# Editing a minibinder against an ABC transporter ATP-binding protein

This site on an actinomycete ABC transporter ATP-binding protein poses a mixed chemical problem. Its largely hydrophobic strands lie among loops bearing charged groups, and a binder must cover the former without burying the latter unpaired. All structures and binding effects here are computed, not measured, and may be mistaken.

Target sequence: MRDIDGDELMSRLSIVFQDVYLFEGTIEDNVRLGRPDATKEEVRRAATAARLDEVVARLPQGWDTEVGEGGAALSGGERQRVSIARALLKDAPVLLLDEATSALDPESEQAVQEGLDRLMRGRTVVMVAHRLHTVRDADTIAFLEDGRIVESGTHQELLERDGKYAAFWKIATHQPA

Starting minibinder, 68 residues: PPRRVIAVLELDDGSPAVGPLDPRELPPEFRRALLEMVERRAGRRMEVTEVPADDPDRIYLVVRPVRR

Modelled complex:
């Protein structure tokens, strides 16, 4: 019997990490971690919304493909789709995202982003952003120093104030892509 | 329409903040989950502090390195 974190089962919080670890078991087992009593139809629906069905279709053993340590190696984008399907199946009202689609090929990035967009609908989303363009697109930016909010506002407002956020932006945008 | 709240990491110590949030809307495990996420990124021990927002019903959750 595999150890499953029971707190995730009772939680009203979904978490999507940047680096996804898959537990030993099948792809279906890993999705079902979101809601262990889900029907096969519910699992399939969550998977389709995450575009995980496309990954499963390419695998000889399909949903019964063993993953995790000792199992089939899934790419970063494929692992993220499993994590997104798990979160969709859980259907928690609050979603905590560790933003990361970096190091994915363009096709995988698109599929993952579409799944994340679906996951975010209708929920309170808290995203820890690490990319400048994600910060720029935020509804509100809070720039912190020593745990205090020293500036807040939209990207444009903070740039016009030419304060610490603007200095941060100037330094960060001089970095090579 | 759903709300999105983006934390901006401080350049110097990597202290993300999340908010402004109504703490009554947060699941009880939220603070631990946020802490775990930030500790994985920072590679060091962190702690969560509440900071009042301009709206008296809301707070920011700030994750800072544990003081040495």
């Amino acid at each position: 019997m595999r150890d499953i974190d029971g707190d995730e089962l009772m939680s009203r919080l979904s978490i999507v990490f940047q680096d996804v670890y898959l537990f030993e078991g099948t792809i279906e087992d890993n999705v079902r971690l979101g809601r262990p009593d889900a029907t096969k139809e519910e699992v399939r629906r969550a998977a389709t919304a995450a575009r995980l069905d496309e990954v499963v279709a390419r695998l000889p053993q399909g949903w019964d493909t063993e993953v995790g340590e000792g199992g089939a190696a899934l790419s970063g984008g494929e692992r993220q789709r499993v994590s997104i399907a798990r979160a969709l199946l859980k259907d928690a009202p609050v979603l905590l995202l560790d933003e990361a689609t970096s190091a994915l090929d363009p096709e995988s990035e698109q599929a993952v982003q579409e799944g994340l967009d679906r996951l975010m609908r209708g929920r309170t989303v808290v995203m820890v952003a690490h990319r400048l363009h994600t910060v720029r697109d935020a509804d509100t930016i809070a720039f912190l120093e020593d745990g205090r909010i020293v500036e807040s506002g939209t990207h444009q407002e903070l740039l016009e104030r030419d304060g610490k956020y603007a200095a941060f932006w100037k330094i960060a945008t001089h970095q090579p892509a | 329409p759903p709300r999105r709240v983006i934390a901006v990491l401080e350049l110097d110590d990597g202290s993300p903040a999340v908010g402004p949030l109504d703490p009554r809307e947060l699941p009880p495990e939220f603070r631990r989950a946020l802490l775990e996420m930030v500790e994985r990124r920072a590679g060091r021990r962190m702690e969560v502090t509440e900071v009042p927002a301009d709206d008296p019903d809301r707070i920011y959750l700030v994750v800072r390195p544990v003081r040495r």

Each round edits the parent sequence, the best design up to that point, and is compared with it.

## 1. F30V + E36K

Both edits fall in the binder's first helix, shrinking Phe30 and reversing the charge of Glu36. Neither residue has assignable contacts, because the starting design cannot be placed reliably on the target. The variant is expected to be a weaker binder and is dropped. Its placement is also uncertain, so contacts offer no explanation.

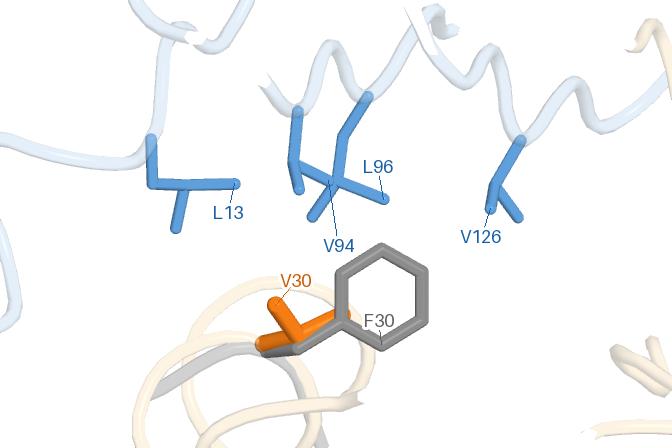
F30V near target Leu13, Val94, Leu96 and Val126, with the old side chain gray, the new one orange and target residues blue. Throughout, dashed lines are the polar contacts of just the one model drawn; some don't hold up in repeat predictions, and the text doesn't count them.

## 2. V5I + P16A

Binder Val5, in the first strand, and Pro16, in the second, likewise lack defined partners. The result is expected to be a stronger binder and becomes the parent sequence. Ile5 rests against target Ala138 and forms backbone hydrogen bonds with Asp139, while Ala16 grazes target Leu144. Strand pairing may now anchor the binder, although neither edit can be credited separately.

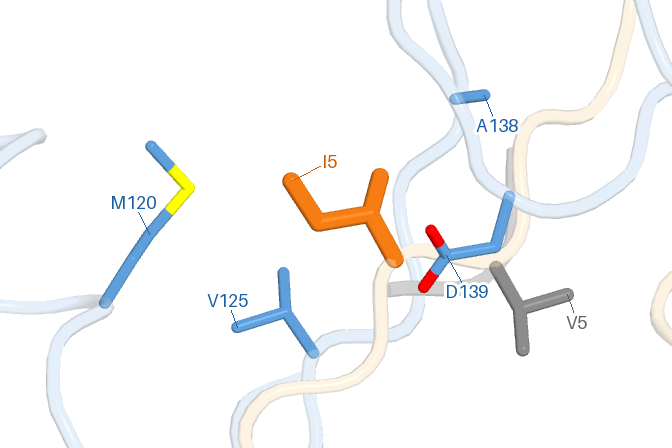
V5I with target Met120, Val125, Ala138 and Asp139.

## 3. E10M

Binder Glu10, in the loop after the first strand, lies against target His130. With methionine here, the design is expected to be a much stronger binder, and the edit is kept. Met10 meets target Val128, and the preceding binder strand gains contacts with target Thr140 and Met127. A flexible, nonpolar side chain probably suits this surface better than a carboxylate, which is costly to bury.

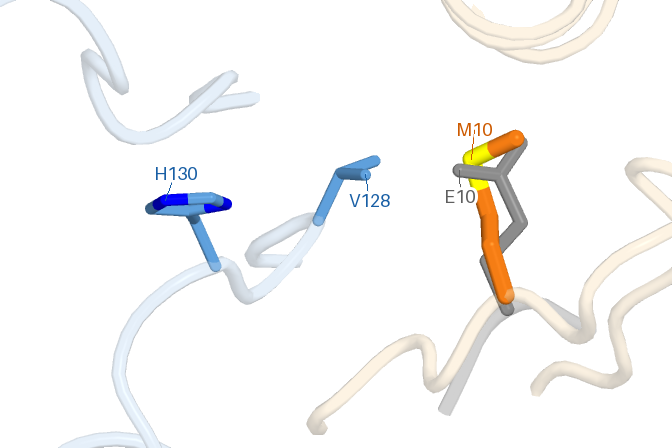
E10M with target Val128 and His130.

## 4. L34F

Leu34, in the binder's first helix, only brushes target Leu96. Phenylalanine is expected to give a weaker binder, so the parent sequence stands. The ring does settle against Leu96, but binder Pro27 and Ala33 lose target Leu13 and Ile15. Despite new contacts elsewhere, the added bulk may unseat the helix in this background.

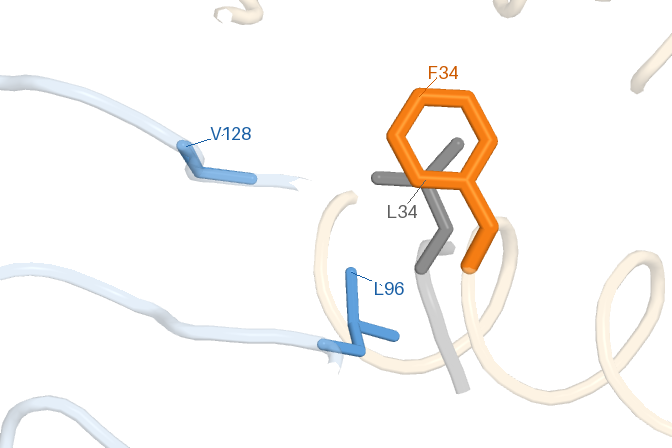
L34F with target Leu96 and Val128.

## 5. P2V

Pro2, in the binder's N-terminal loop, makes glancing contact with target Gly122. A much weaker binder is expected from this edit, which is discarded. Val2 finds no lasting partner, and binder Ile6 and Tyr60 lose target Thr140 and Ser152. Proline's rigidity may help position the strand that follows.

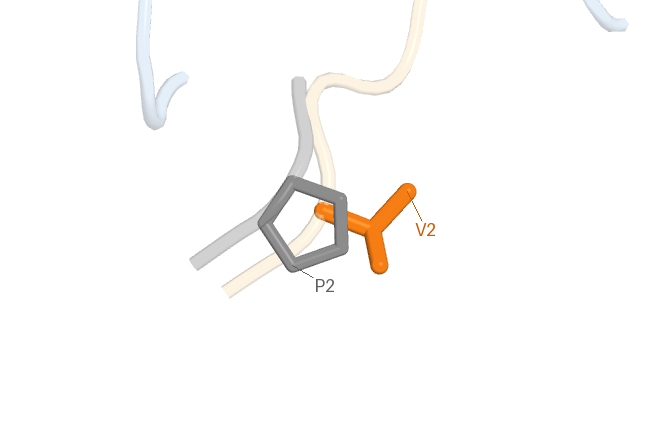
Close-up of P2V, with no target residue near enough to draw.

## 6. I6A

Binder Ile6 pairs through its backbone with target Val125 and Met127, while its side chain covers Val126 and Thr140. The alanine variant is expected to be a much weaker binder and is not retained. The backbone bonds survive but the side-chain packing disappears, suggesting that strand pairing needs the support of buried bulk here.

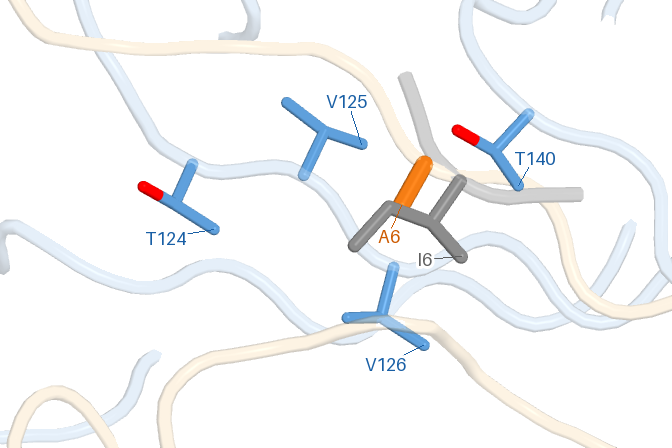
I6A with target Thr124, Val125, Val126 and Thr140.

## 7. F30Y

Phe30, on the binder helix, sits against target Val94, Leu96 and Val126. Adding a hydroxyl is expected to make a much weaker binder, and phenylalanine stays. The variant can no longer be docked with confidence. This nonpolar patch plausibly offers the hydroxyl neither room nor a hydrogen-bond partner.

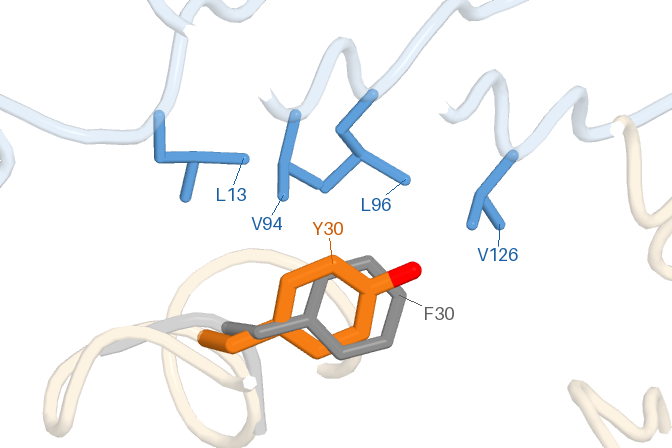
F30Y with target Leu13, Val94, Leu96 and Val126.

## 8. P2H + I5V

Binder Pro2 skims target Gly122, while Ile5 contacts target Ala138 and bonds to the backbone of Asp139 and Thr140. Together the edits are expected to yield a much weaker binder, and both are dropped. His2 leans on Gly122, but Val5 retains only faint contacts, and binder Ala7 loses its pairing with Thr140. The strand appears to loosen, and either edit could be responsible.

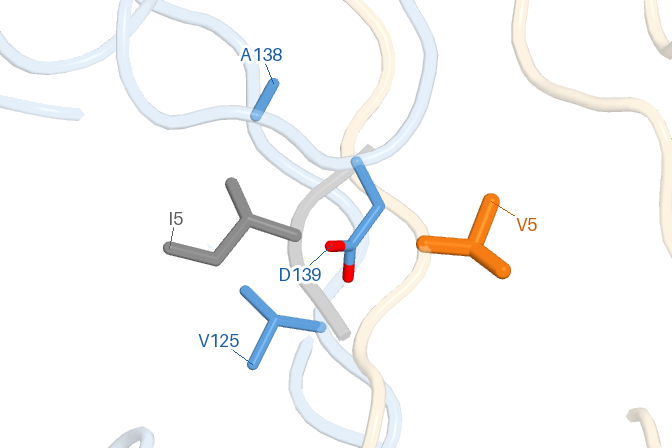
I5V with target Val125, Ala138 and Asp139.

## 9. I5A + V8I

Within the binder's first strand, Ile5 adjoins target Ala138 to Thr140, while Val8 pairs with target Met127 and Ala129 and touches Val128. This combination is expected to be a much weaker binder, leaving the parent sequence unchanged. The binder shifts: Ala5 takes over the pairing with target Val125 and Met127, and Ile8 faces Val135, Ile141 and Ala142. The strand seems to slip into a less favorable register, though the edits' roles cannot be separated.

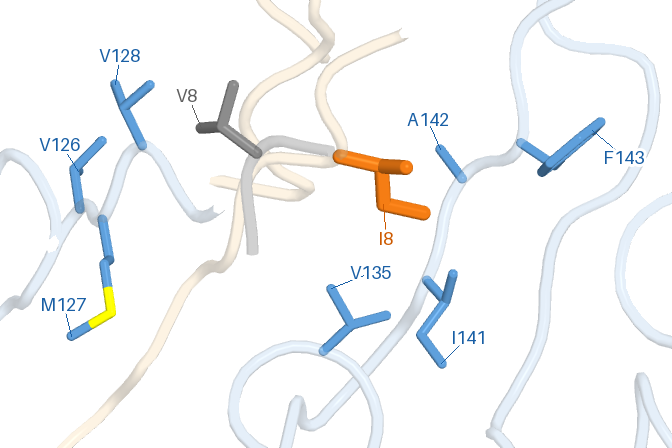
V8I with target Val128, Val135, Ile141 and Ala142 among the surrounding residues.

## 10. I5K + V62W

Binder Ile5 lies against target Ala138, and Val62, in the binder's fourth strand, against target Leu144 and Ile149. The pair is expected to produce a much weaker binder and is set aside. No reliable bound arrangement emerges. A charge in place of Ile5, crowding by tryptophan, or both could be the cause.

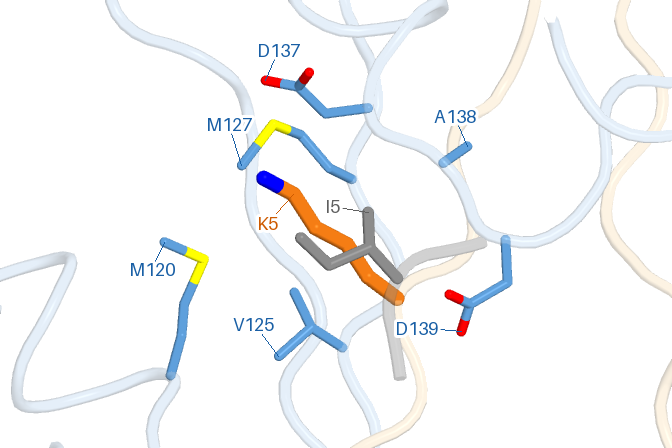
I5K with target Val125, Asp137, Ala138 and Asp139 among the nearby residues.

## 11. R3N

Arg3, just before the binder's first strand, rests on target Met120. With asparagine, a much weaker binder is expected, so arginine remains. Asn3 contacts target Arg121 instead, and binder Ile6 and Ala7 lose their hold on target Thr140. The shorter side chain may provide less support at the strand's entrance.

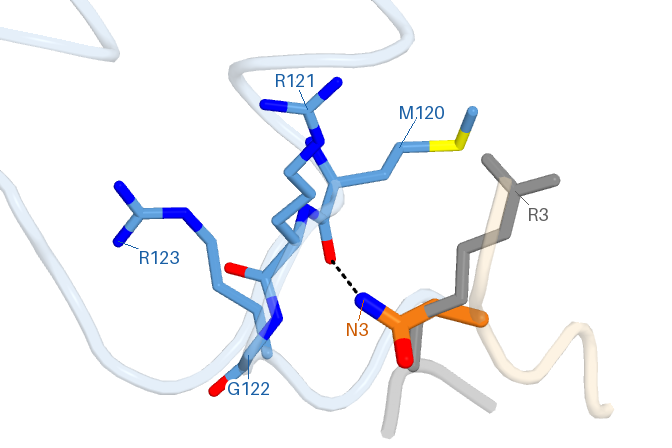
R3N with target Met120, Arg121, Gly122 and Arg123.

## 12. S15R + E25M

These binder loop residues are peripheral, with Ser15 just reaching target Leu144 and Glu25 just reaching target Val94. The variant is expected to be a much weaker binder and is not carried forward. Its position on the target becomes uncertain, which such light original contacts do not explain.

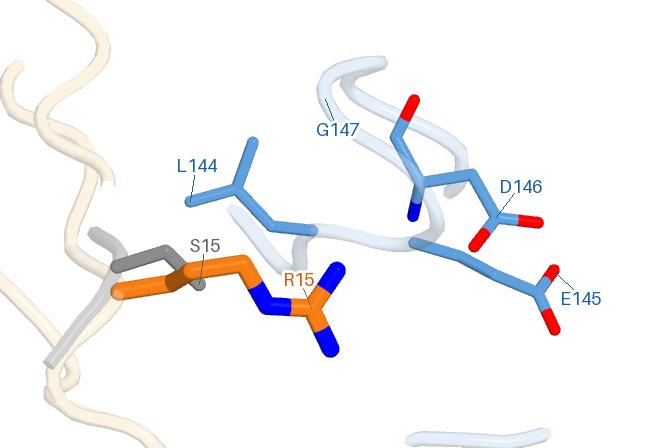
S15R with target Leu144, Glu145, Asp146 and Gly147.

## 13. L11M + L34F

Binder loop residue Leu11 contacts target Leu144, and helical Leu34 brushes target Leu96. This pairing is expected to be a stronger binder and becomes the parent sequence. Met11 spans target Phe143 and Leu144, Phe34 meets Leu96, and binder Arg41 gains hydrogen bonds to the backbone of target Val128 and Ala129. Since L34F alone fared worse in round 4, methionine appears to make the difference, perhaps through its longer reach. Whether Phe34 helps alongside it is unresolved.

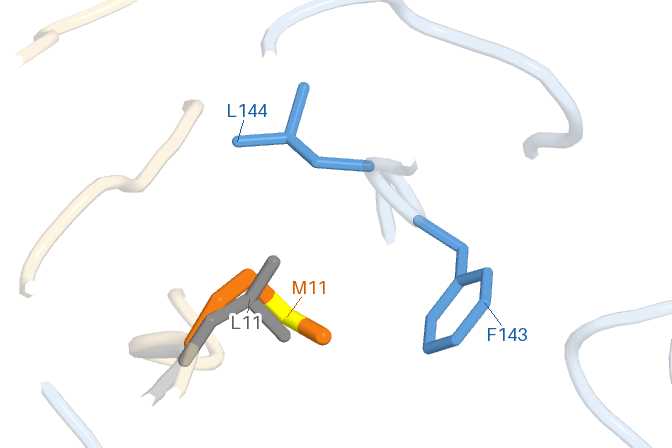
L11M with target Phe143 and Leu144.

## 14. I6Y

In the current parent sequence, binder Ile6 touches target Val126 and pairs with Val125 and Met127. Tyrosine is expected to make a stronger binder, and the edit is adopted. Tyr6 preserves the pairing and spreads across target Thr124, Val126 and Thr140, while the binder's N-terminal contacts rearrange. Consistent with round 6, the position seems to reward bulk, and the flanking threonines may make a hydroxyl tolerable.

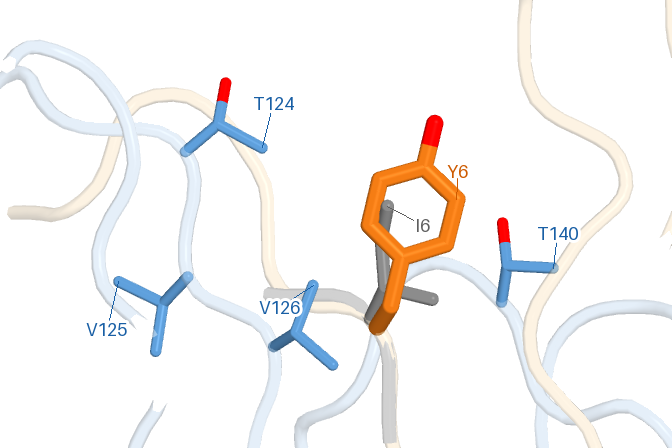
I6Y with target Thr124, Val125, Val126 and Thr140.

## 15. Y60T

Tyr60, in the binder's fourth strand, covers target Ala142, Ile149 and Ser152 and hydrogen-bonds to that serine. The threonine variant is expected to be a weaker binder and is discarded. Thr60 keeps only Ile149, probably because it is too short to reach the rest.

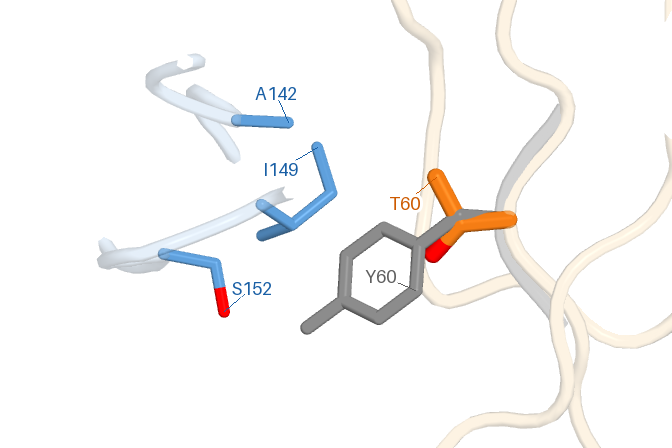
Y60T with target Ala142, Ile149 and Ser152.

## The final design and the target's preferences

The best design comes from round 14 and carries V5I + I6Y + E10M + L11M + P16A + L34F. It has a confidently modelled interface and is expected to be a much stronger binder than the start.

Final sequence: PPRRIYAVLMMDDGSAAVGPLDPRELPPEFRRAFLEMVERRAGRRMEVTEVPADDPDRIYLVVRPVRR

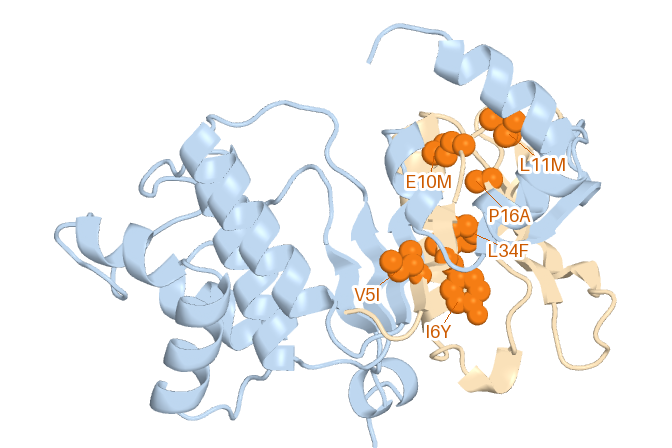
The final complex, with the target pale blue, the binder pale orange and the side chains changed from the start as orange spheres.

The predictions favor a binder strand that pairs with target Val125 to Ala129 on one side and Asp139 and Thr140 on the other. Its preferred side chains are isoleucine at position 5, a large aromatic at 6 and valine at 8, although 5 and 8 were only altered alongside other edits. Pro2 and Arg3 are favored ahead of the strand, and flexible, nonpolar methionines at 10 and 11 after it.

On the binder helix, the models favor hydroxyl-free Phe30 against target Leu96 and Val126. Binder Met37 also covers Leu96, and Arg41 forms a salt bridge with target Asp98, but neither binder position was varied. At binder position 60, tyrosine supplies both packing and a hydrogen bond to target Ser152.

The predictions argue against shortening the side chains at binder positions 3, 6 or 60, replacing Pro2, leaving a carboxylate at 10, adding a hydroxyl at 30, or introducing Phe34 without Met11.